Designing a minibinder against an actinomycete plasmid stabilization protein

The target is a plasmid stabilization protein from Actinomycetes, or possibly one domain of it. Its binding site spans strands, helices and loops, mixing hydrophobic side chains with charged ones.

Target sequence: MSRYRVEIDNEAIKQIKKLDRPIRERVLAAIEALADDPRPDGCVKLKPGKLNLYRIRVGAYRIRYEVQDGILLVLVLKAGPPGQVYDDL

Starting minibinder, 71 residues: SAEEAVKNFKKFYETYKNSKSGYRGLLRQYIKLVSNKDVSEKQLKELRKIYAEFRKKHGALSPEELKKLLQ

Backbone model:
Amino acid sequence: MSRYRVEIDNEAIKQIKKLDRPIRERVLAAIEALADDPRPDGCVKLKPGKLNLYRIRVGAYRIRYEVQDGILLVLVLKAGPPGQVYDDL
Amino acid sequence: SAEEAVKNFKKFYETYKNSKSGYRGLLRQYIKLVSNKDVSEKQLKELRKIYAEFRKKHGALSPEELKKLLQ
């Protein structure tokens, strides 16, 4: 299985910085693991279309990311609690 | 061609370098170019510099970079 390049977008960085250290470390570990498997067990594909948007859960938090298989890229877009930063676009 | 793709990347950067948009498009082009066998090492050095500037302006980081920032 090919290894993906992972980039974390500015908005997700702002959200990750706000997390308490224990959950922040777990979130970062989950993001790193996307490099080896961009569709881990428990991931949810967000609304069908031309965008390959996915979500994974880490505790109470959800990480939203885009996968571009053709260039082996994962772009992490958001990392926040349910209902507040939960943008299902 | 590789030369045309490099020129298009530079044009895209010049168009969007002071914009809040365009980072995802530039990132896509950058990854394709650094994987292209026909791009010379001299061109890669230049592309890496341009990409690094735009990435810094946008504020994107790898997971390793963010971990180091937070230590």

Every structure and binding effect described here is predicted by computation, not measured. Each round makes substitutions in the parent, the best binder so far.

Q: Binder Arg28, in helix 2, rests against target Gln68 and Ile71. Binder Arg55, in helix 3, forms a salt bridge with target Glu7 near the like-charged Arg5. What do Arg28Ala and Arg55Thr do together?

A: Predicted binding is greatly reduced, and no reliable pose emerges. Lost packing and lost charge pairing may both contribute.

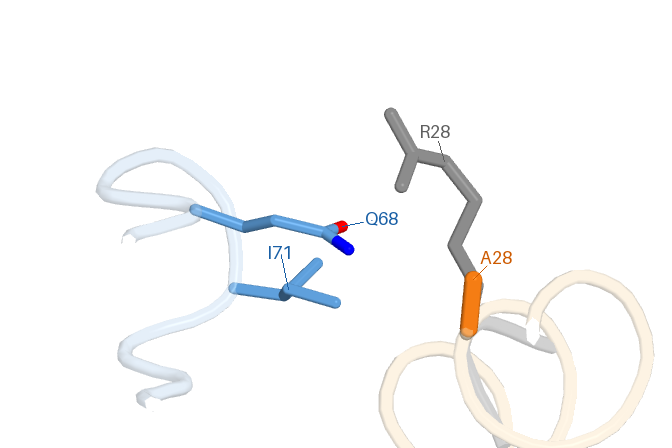
Arg28Ala near target Gln68 and Ile71, with the old side chain gray, the new one orange and target residues blue. Dashes in these pictures mark polar contacts in a single prediction; only those that persist from model to model count as bonds in the text.

Q: Binder Arg24, in helix 2, pairs with target Glu66 and lies against Leu75 and Leu77. Binder Tyr51, in helix 3, hydrogen-bonds to target Arg5. What follows from Arg24Lys with Tyr51Val?

A: Predicted affinity falls sharply, leaving the binder's placement uncertain. Lysine keeps the charge while valine cannot supply the hydrogen bond, so Tyr51Val is the likelier cause, though it is not isolated.

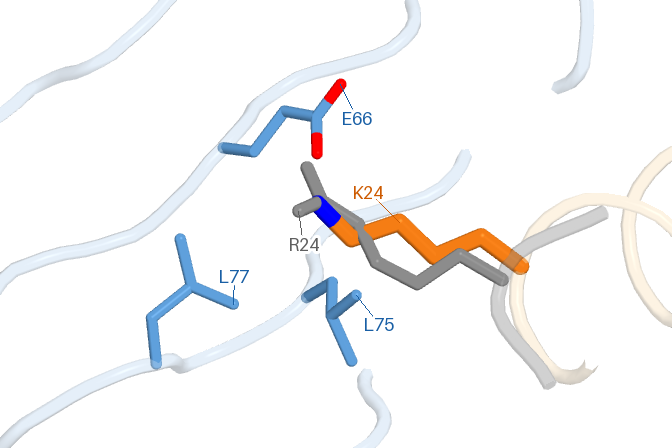
Arg24Lys beside target Glu66, Leu75 and Leu77.

Q: Binder Tyr30, in helix 2, grazes target Arg5. In the binder's loop, Leu61 makes a backbone-to-backbone hydrogen bond with target Ile8 and touches Ile13. How do Tyr30Arg and Leu61Val fare?

A: The pair is predicted to be very damaging, with no dependable complex. Arginine might repel target Arg5, and the shorter, branched valine might fit Ile13 poorly.

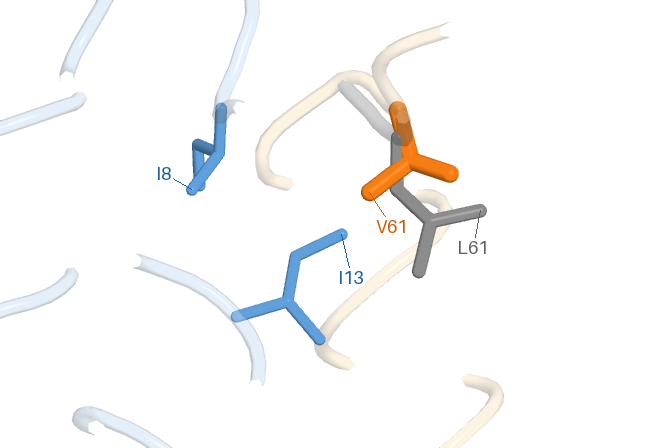
Leu61Val with target Ile8 and Ile13.

Q: What does Arg24Glu do alone, replacing the arginine that meets target Glu66, Leu75 and Leu77?

A: It is expected to reduce affinity. The new contacts are unresolved, but a negative charge probably suits this glutamate-bearing surface poorly.

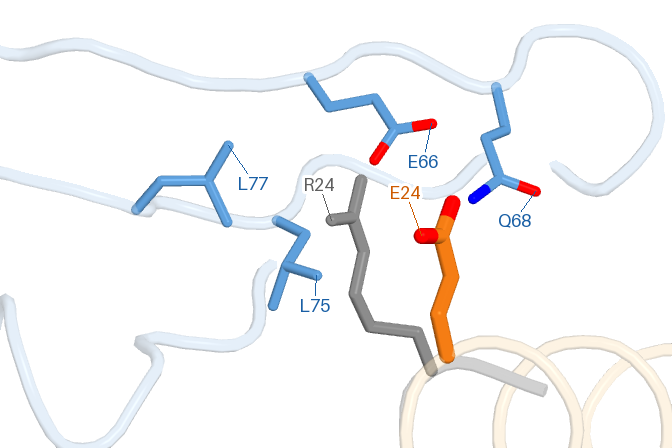
Arg24Glu among target Glu66, Gln68, Leu75 and Leu77.

Q: Arg24His replaces that same arginine, while Ile31Gln changes a helix 2 residue lying against target Ile71 and Leu73. What happens?

A: Predicted binding is reduced, without a clear pose. Histidine is mostly uncharged and glutamine is polar, so weaker attraction or poorer hydrophobic contact could be responsible.

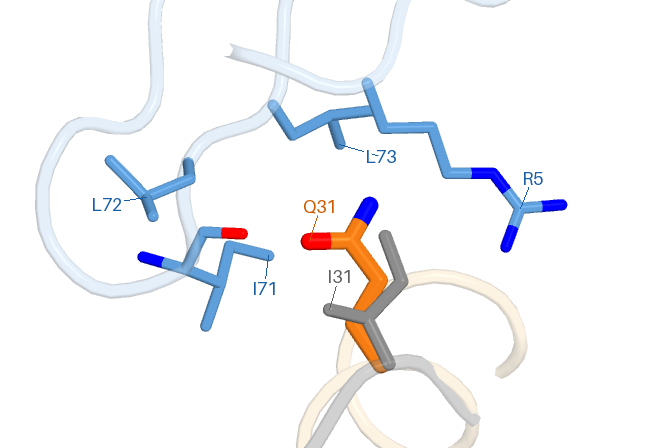
Ile31Gln near target Arg5, Ile71, Leu72 and Leu73.

Q: Binder Arg24 still pairs with target Glu66, and binder Arg28 still touches target Gln68 and Ile71. What comes of Arg24Lys with Arg28His?

A: Predicted binding is improved, and this variant becomes the parent. The pose shifts: Lys24 now touches target Glu11, and His28 has no lasting partner. Binder Tyr23 gains hydrogen bonds to target Asp9 and the Asn10 backbone. Binder Leu27 leaves target Glu7 and Leu73, and binder Ile31 leaves target Ile71. The benefit may come from this reseating of helix 2, and neither substitution can be credited alone.

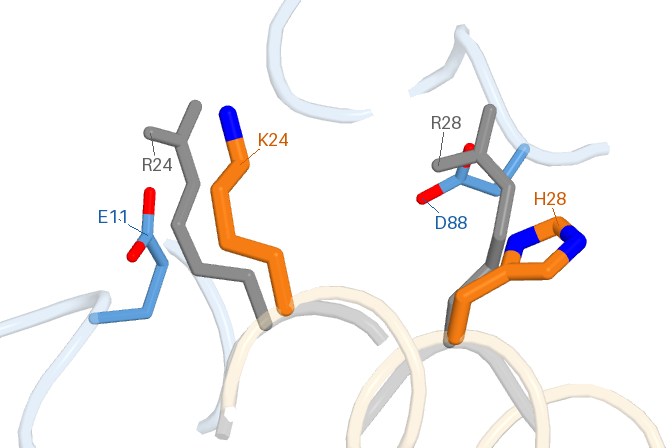
Arg24Lys and Arg28His with target Glu11 and Asp88.

Q: In this parent, Arg48 of helix 3 forms a salt bridge with target Glu66 and touches Gln68. Binder Pro63, in helix 4, sits against target Val6, Ile8 and Glu32. What do Arg48Val and Pro63Glu bring?

A: Predicted affinity falls steeply, and the interface is undefined. Valine cannot keep the salt bridge, and glutamate probably sits badly between hydrophobic residues and another acid.

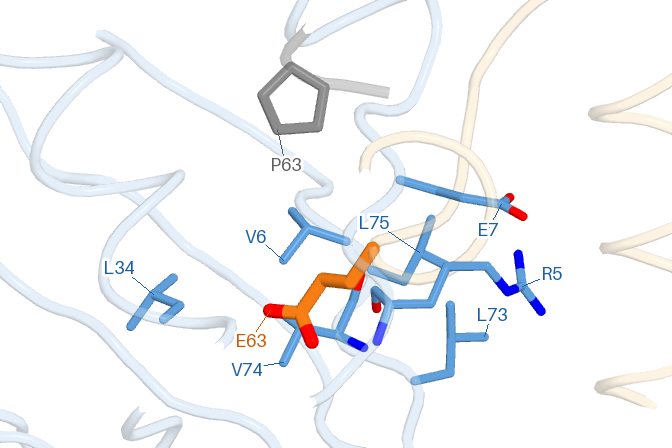
Pro63Glu with target residues including Arg5, Val6 and Glu7.

Q: Binder Tyr23, in helix 2, lies along target Asp9, Asn10 and Glu11. What if Tyr23Lys accompanies Arg48Asn, which replaces the partner of target Glu66?

A: The combination is expected to reduce affinity greatly. No trustworthy pose separates the effects, but neutral asparagine's inability to form a salt bridge is a plausible contributor.

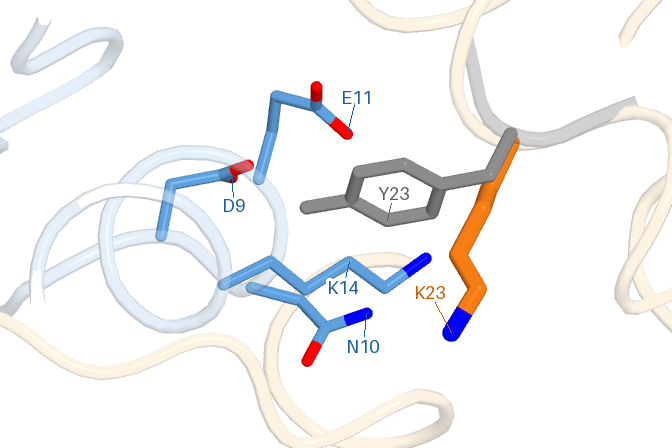
Tyr23Lys beside target Asp9, Asn10, Glu11 and Lys14.

Q: Binder Val34, in helix 2, brushes target Leu51 and Glu66. Binder Tyr51 now hydrogen-bonds to target Asp9 and leans on Leu75. How do Val34Met and Tyr51Lys perform?

A: Predicted binding is much reduced, with no settled placement. Lysine could attract target Asp9, but perhaps cannot replace the aromatic ring's packing. The longer methionine may also crowd the interface.

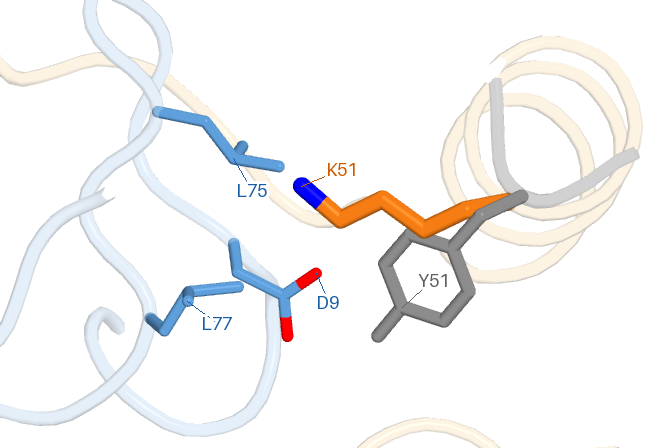
Tyr51Lys with target Asp9, Leu75 and Leu77.

Q: Binder Arg55 pairs with target Glu7 and rests on Leu75. What is the effect of Arg55Val alone?

A: It is predicted to be highly damaging. The contacts cannot be assigned, but a short hydrophobic side chain apparently cannot stand in for arginine's reach and charge.

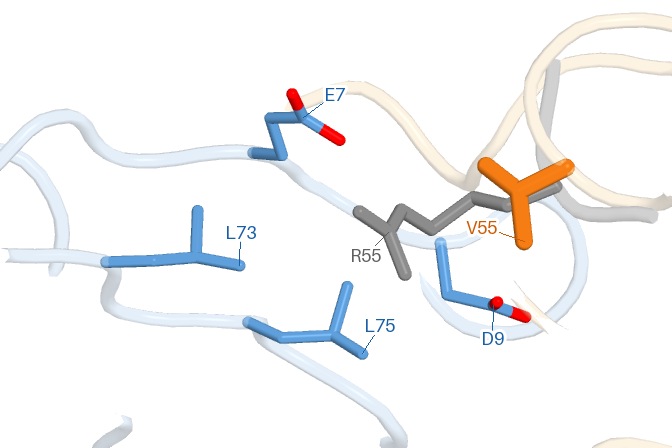
Arg55Val near target Glu7, Asp9, Leu73 and Leu75.

Q: Binder Leu70, in helix 4, touches target Lys17 and Arg24. What happens when Leu70Tyr joins Arg48Lys, at the salt bridge to target Glu66?

A: Predicted affinity drops markedly, and no convincing complex forms. The charge is preserved, so lysine's shorter reach or tyrosine's bulk may be at fault.

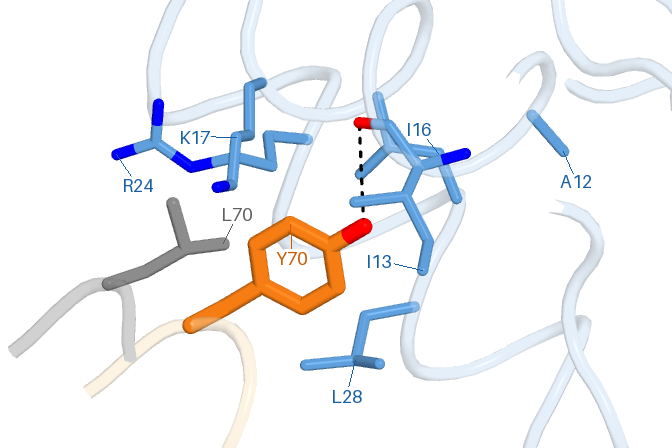
Leu70Tyr with target residues including Ile13, Lys17, Arg24 and Leu28.

Q: How does the polar substitution Arg55Asn fare in place of the arginine that contacts target Glu7 and Leu75?

A: Predicted binding is severely reduced, and the pose is uncertain. Asparagine can hydrogen-bond but, like valine, is short and neutral, suggesting that polarity is not enough.

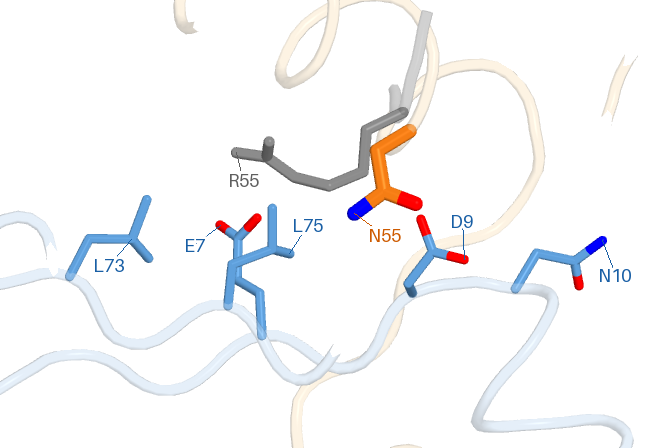
Arg55Asn among target Glu7, Asp9, Asn10, Leu73 and Leu75.

Q: Binder Leu61 bonds through its backbone to target Ile8 and lays its side chain on Ile13. What does Leu61Met do?

A: Predicted affinity rises, and the substitution is carried into the parent. Met61 keeps both contacts. Binder Lys24 gains a salt bridge with target Glu11, binder Pro63 reaches target Ile31, and binder Tyr23 stops packing against target Asp9. Flexible, unbranched methionine may let the neighbouring helices settle, though the local contacts do not explain the gain.

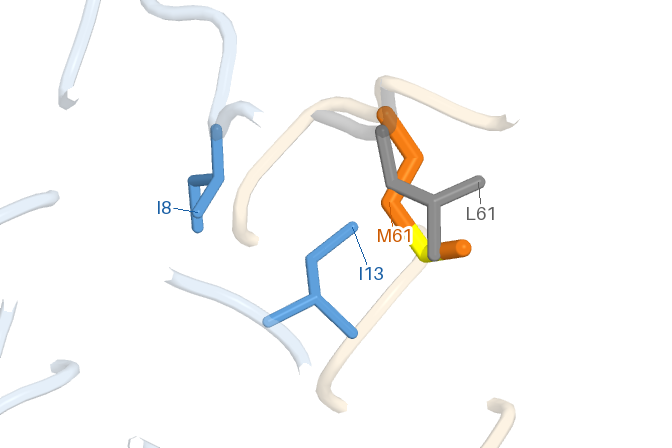
Leu61Met with target Ile8 and Ile13.

Q: Binder Arg48 meets target Glu66 and Gln68, while binder Arg55 meets target Glu7 and Leu75, close to Arg5. What results from Arg48Thr with Arg55Gln?

A: The pair is expected to reduce affinity substantially, and yields no firm pose. Losing both salt bridges probably outweighs any relief of repulsion from target Arg5.

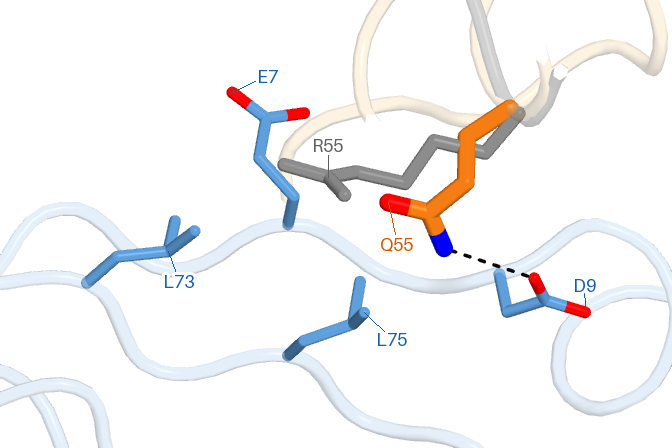
Arg55Gln beside target Glu7, Asp9, Leu73 and Leu75.

Q: Ser62, in the binder's loop, skims target Val6 and Ile8, and binder Leu70 lies against target Arg24. What about Ser62Ile with Leu70Glu?

A: Predicted binding is strongly reduced, with the contacts unresolved. Glutamate could pair with the target's arginine, but this spot may prefer nonpolar packing. Alternatively, isoleucine may strain the loop.

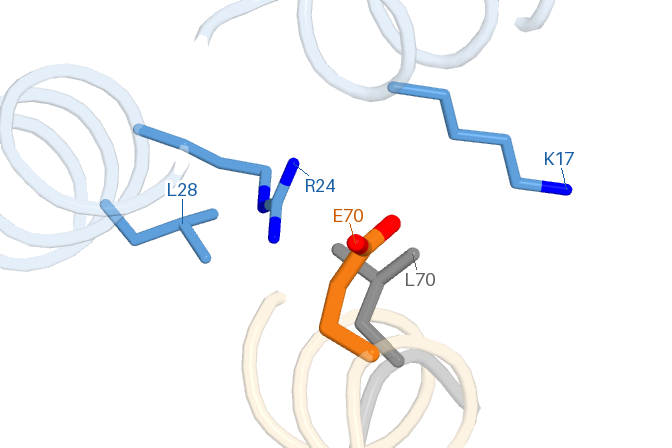
Leu70Glu near target Lys17, Arg24 and Leu28.

Q: Binder Tyr23 hydrogen-bonds to target Asp9 and the Asn10 backbone and touches Glu11. Binder Ser35, also in helix 2, contacts target Lys47. What do Tyr23Gly and Ser35Glu produce?

A: Together they are predicted to be advantageous, and both are kept. Gly23 scarcely reaches target Glu11, while Glu35 lies against target Lys47 and Leu53. Binder Lys24 trades its salt bridge with target Glu11 for a backbone hydrogen bond, and binder His58 gains a backbone hydrogen bond with target Asn10. Removing the ring may allow a closer approach, and glutamate may complement the target's lysine, but their contributions cannot be separated.

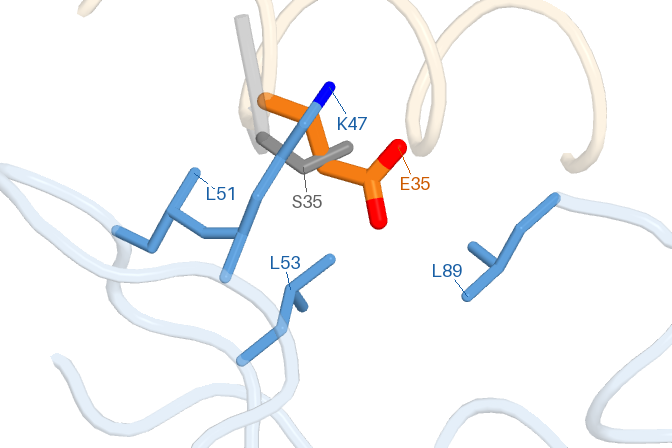
Ser35Glu with target Lys47, Leu51, Leu53 and Leu89.

The best design overall carries Tyr23Gly, Arg24Lys, Arg28His, Ser35Glu and Leu61Met. Its predicted binding is greatly improved over the start, and its interface is modelled with confidence.

Final sequence: SAEEAVKNFKKFYETYKNSKSGGKGLLHQYIKLVENKDVSEKQLKELRKIYAEFRKKHGAMSPEELKKLLQ

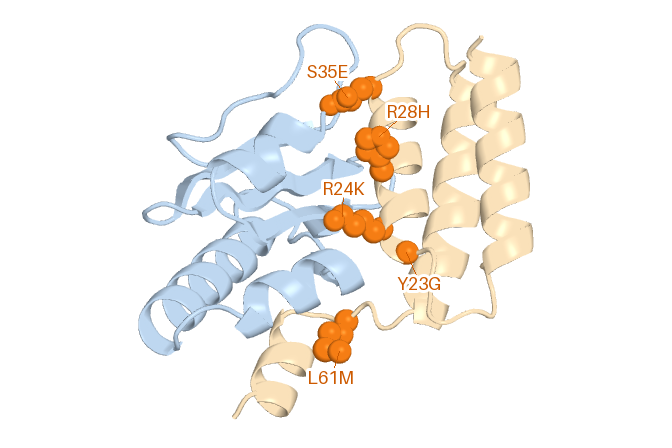
The final complex, with the target pale blue, the binder pale orange and side chains that differ from the start as orange spheres.

The predictions favor long, positive side chains on helix 3, with binder Arg55 reaching target Glu7 and binder Arg48 reaching target Glu66. The evidence is firmest for Arg55, since Arg48 never changes alone. Tyrosines combine packing with hydrogen bonds, binder Tyr51 at target Asp9 and Leu75, and binder Tyr30 at target Glu66 and Leu77.

Hydrophobic contacts carry much of the remaining modelled interface. Binder Leu27 and Ile31 cover target Leu77, while binder Met61, preferred over leucine, rests on target Ile13 and bonds to the Ile8 backbone. Binder Pro63, Leu66 and Leu70 line the target's helical side, where binder Lys67 pairs with target Glu32. Position 23 can do without its ring, at least alongside Glu35.

The predictions argue against short neutral residues at binder position 55 and an acid at 24. Less certainly, because the substitutions come in pairs, they also disfavor replacing Arg48 or Tyr51 and putting glutamate at 63 or 70.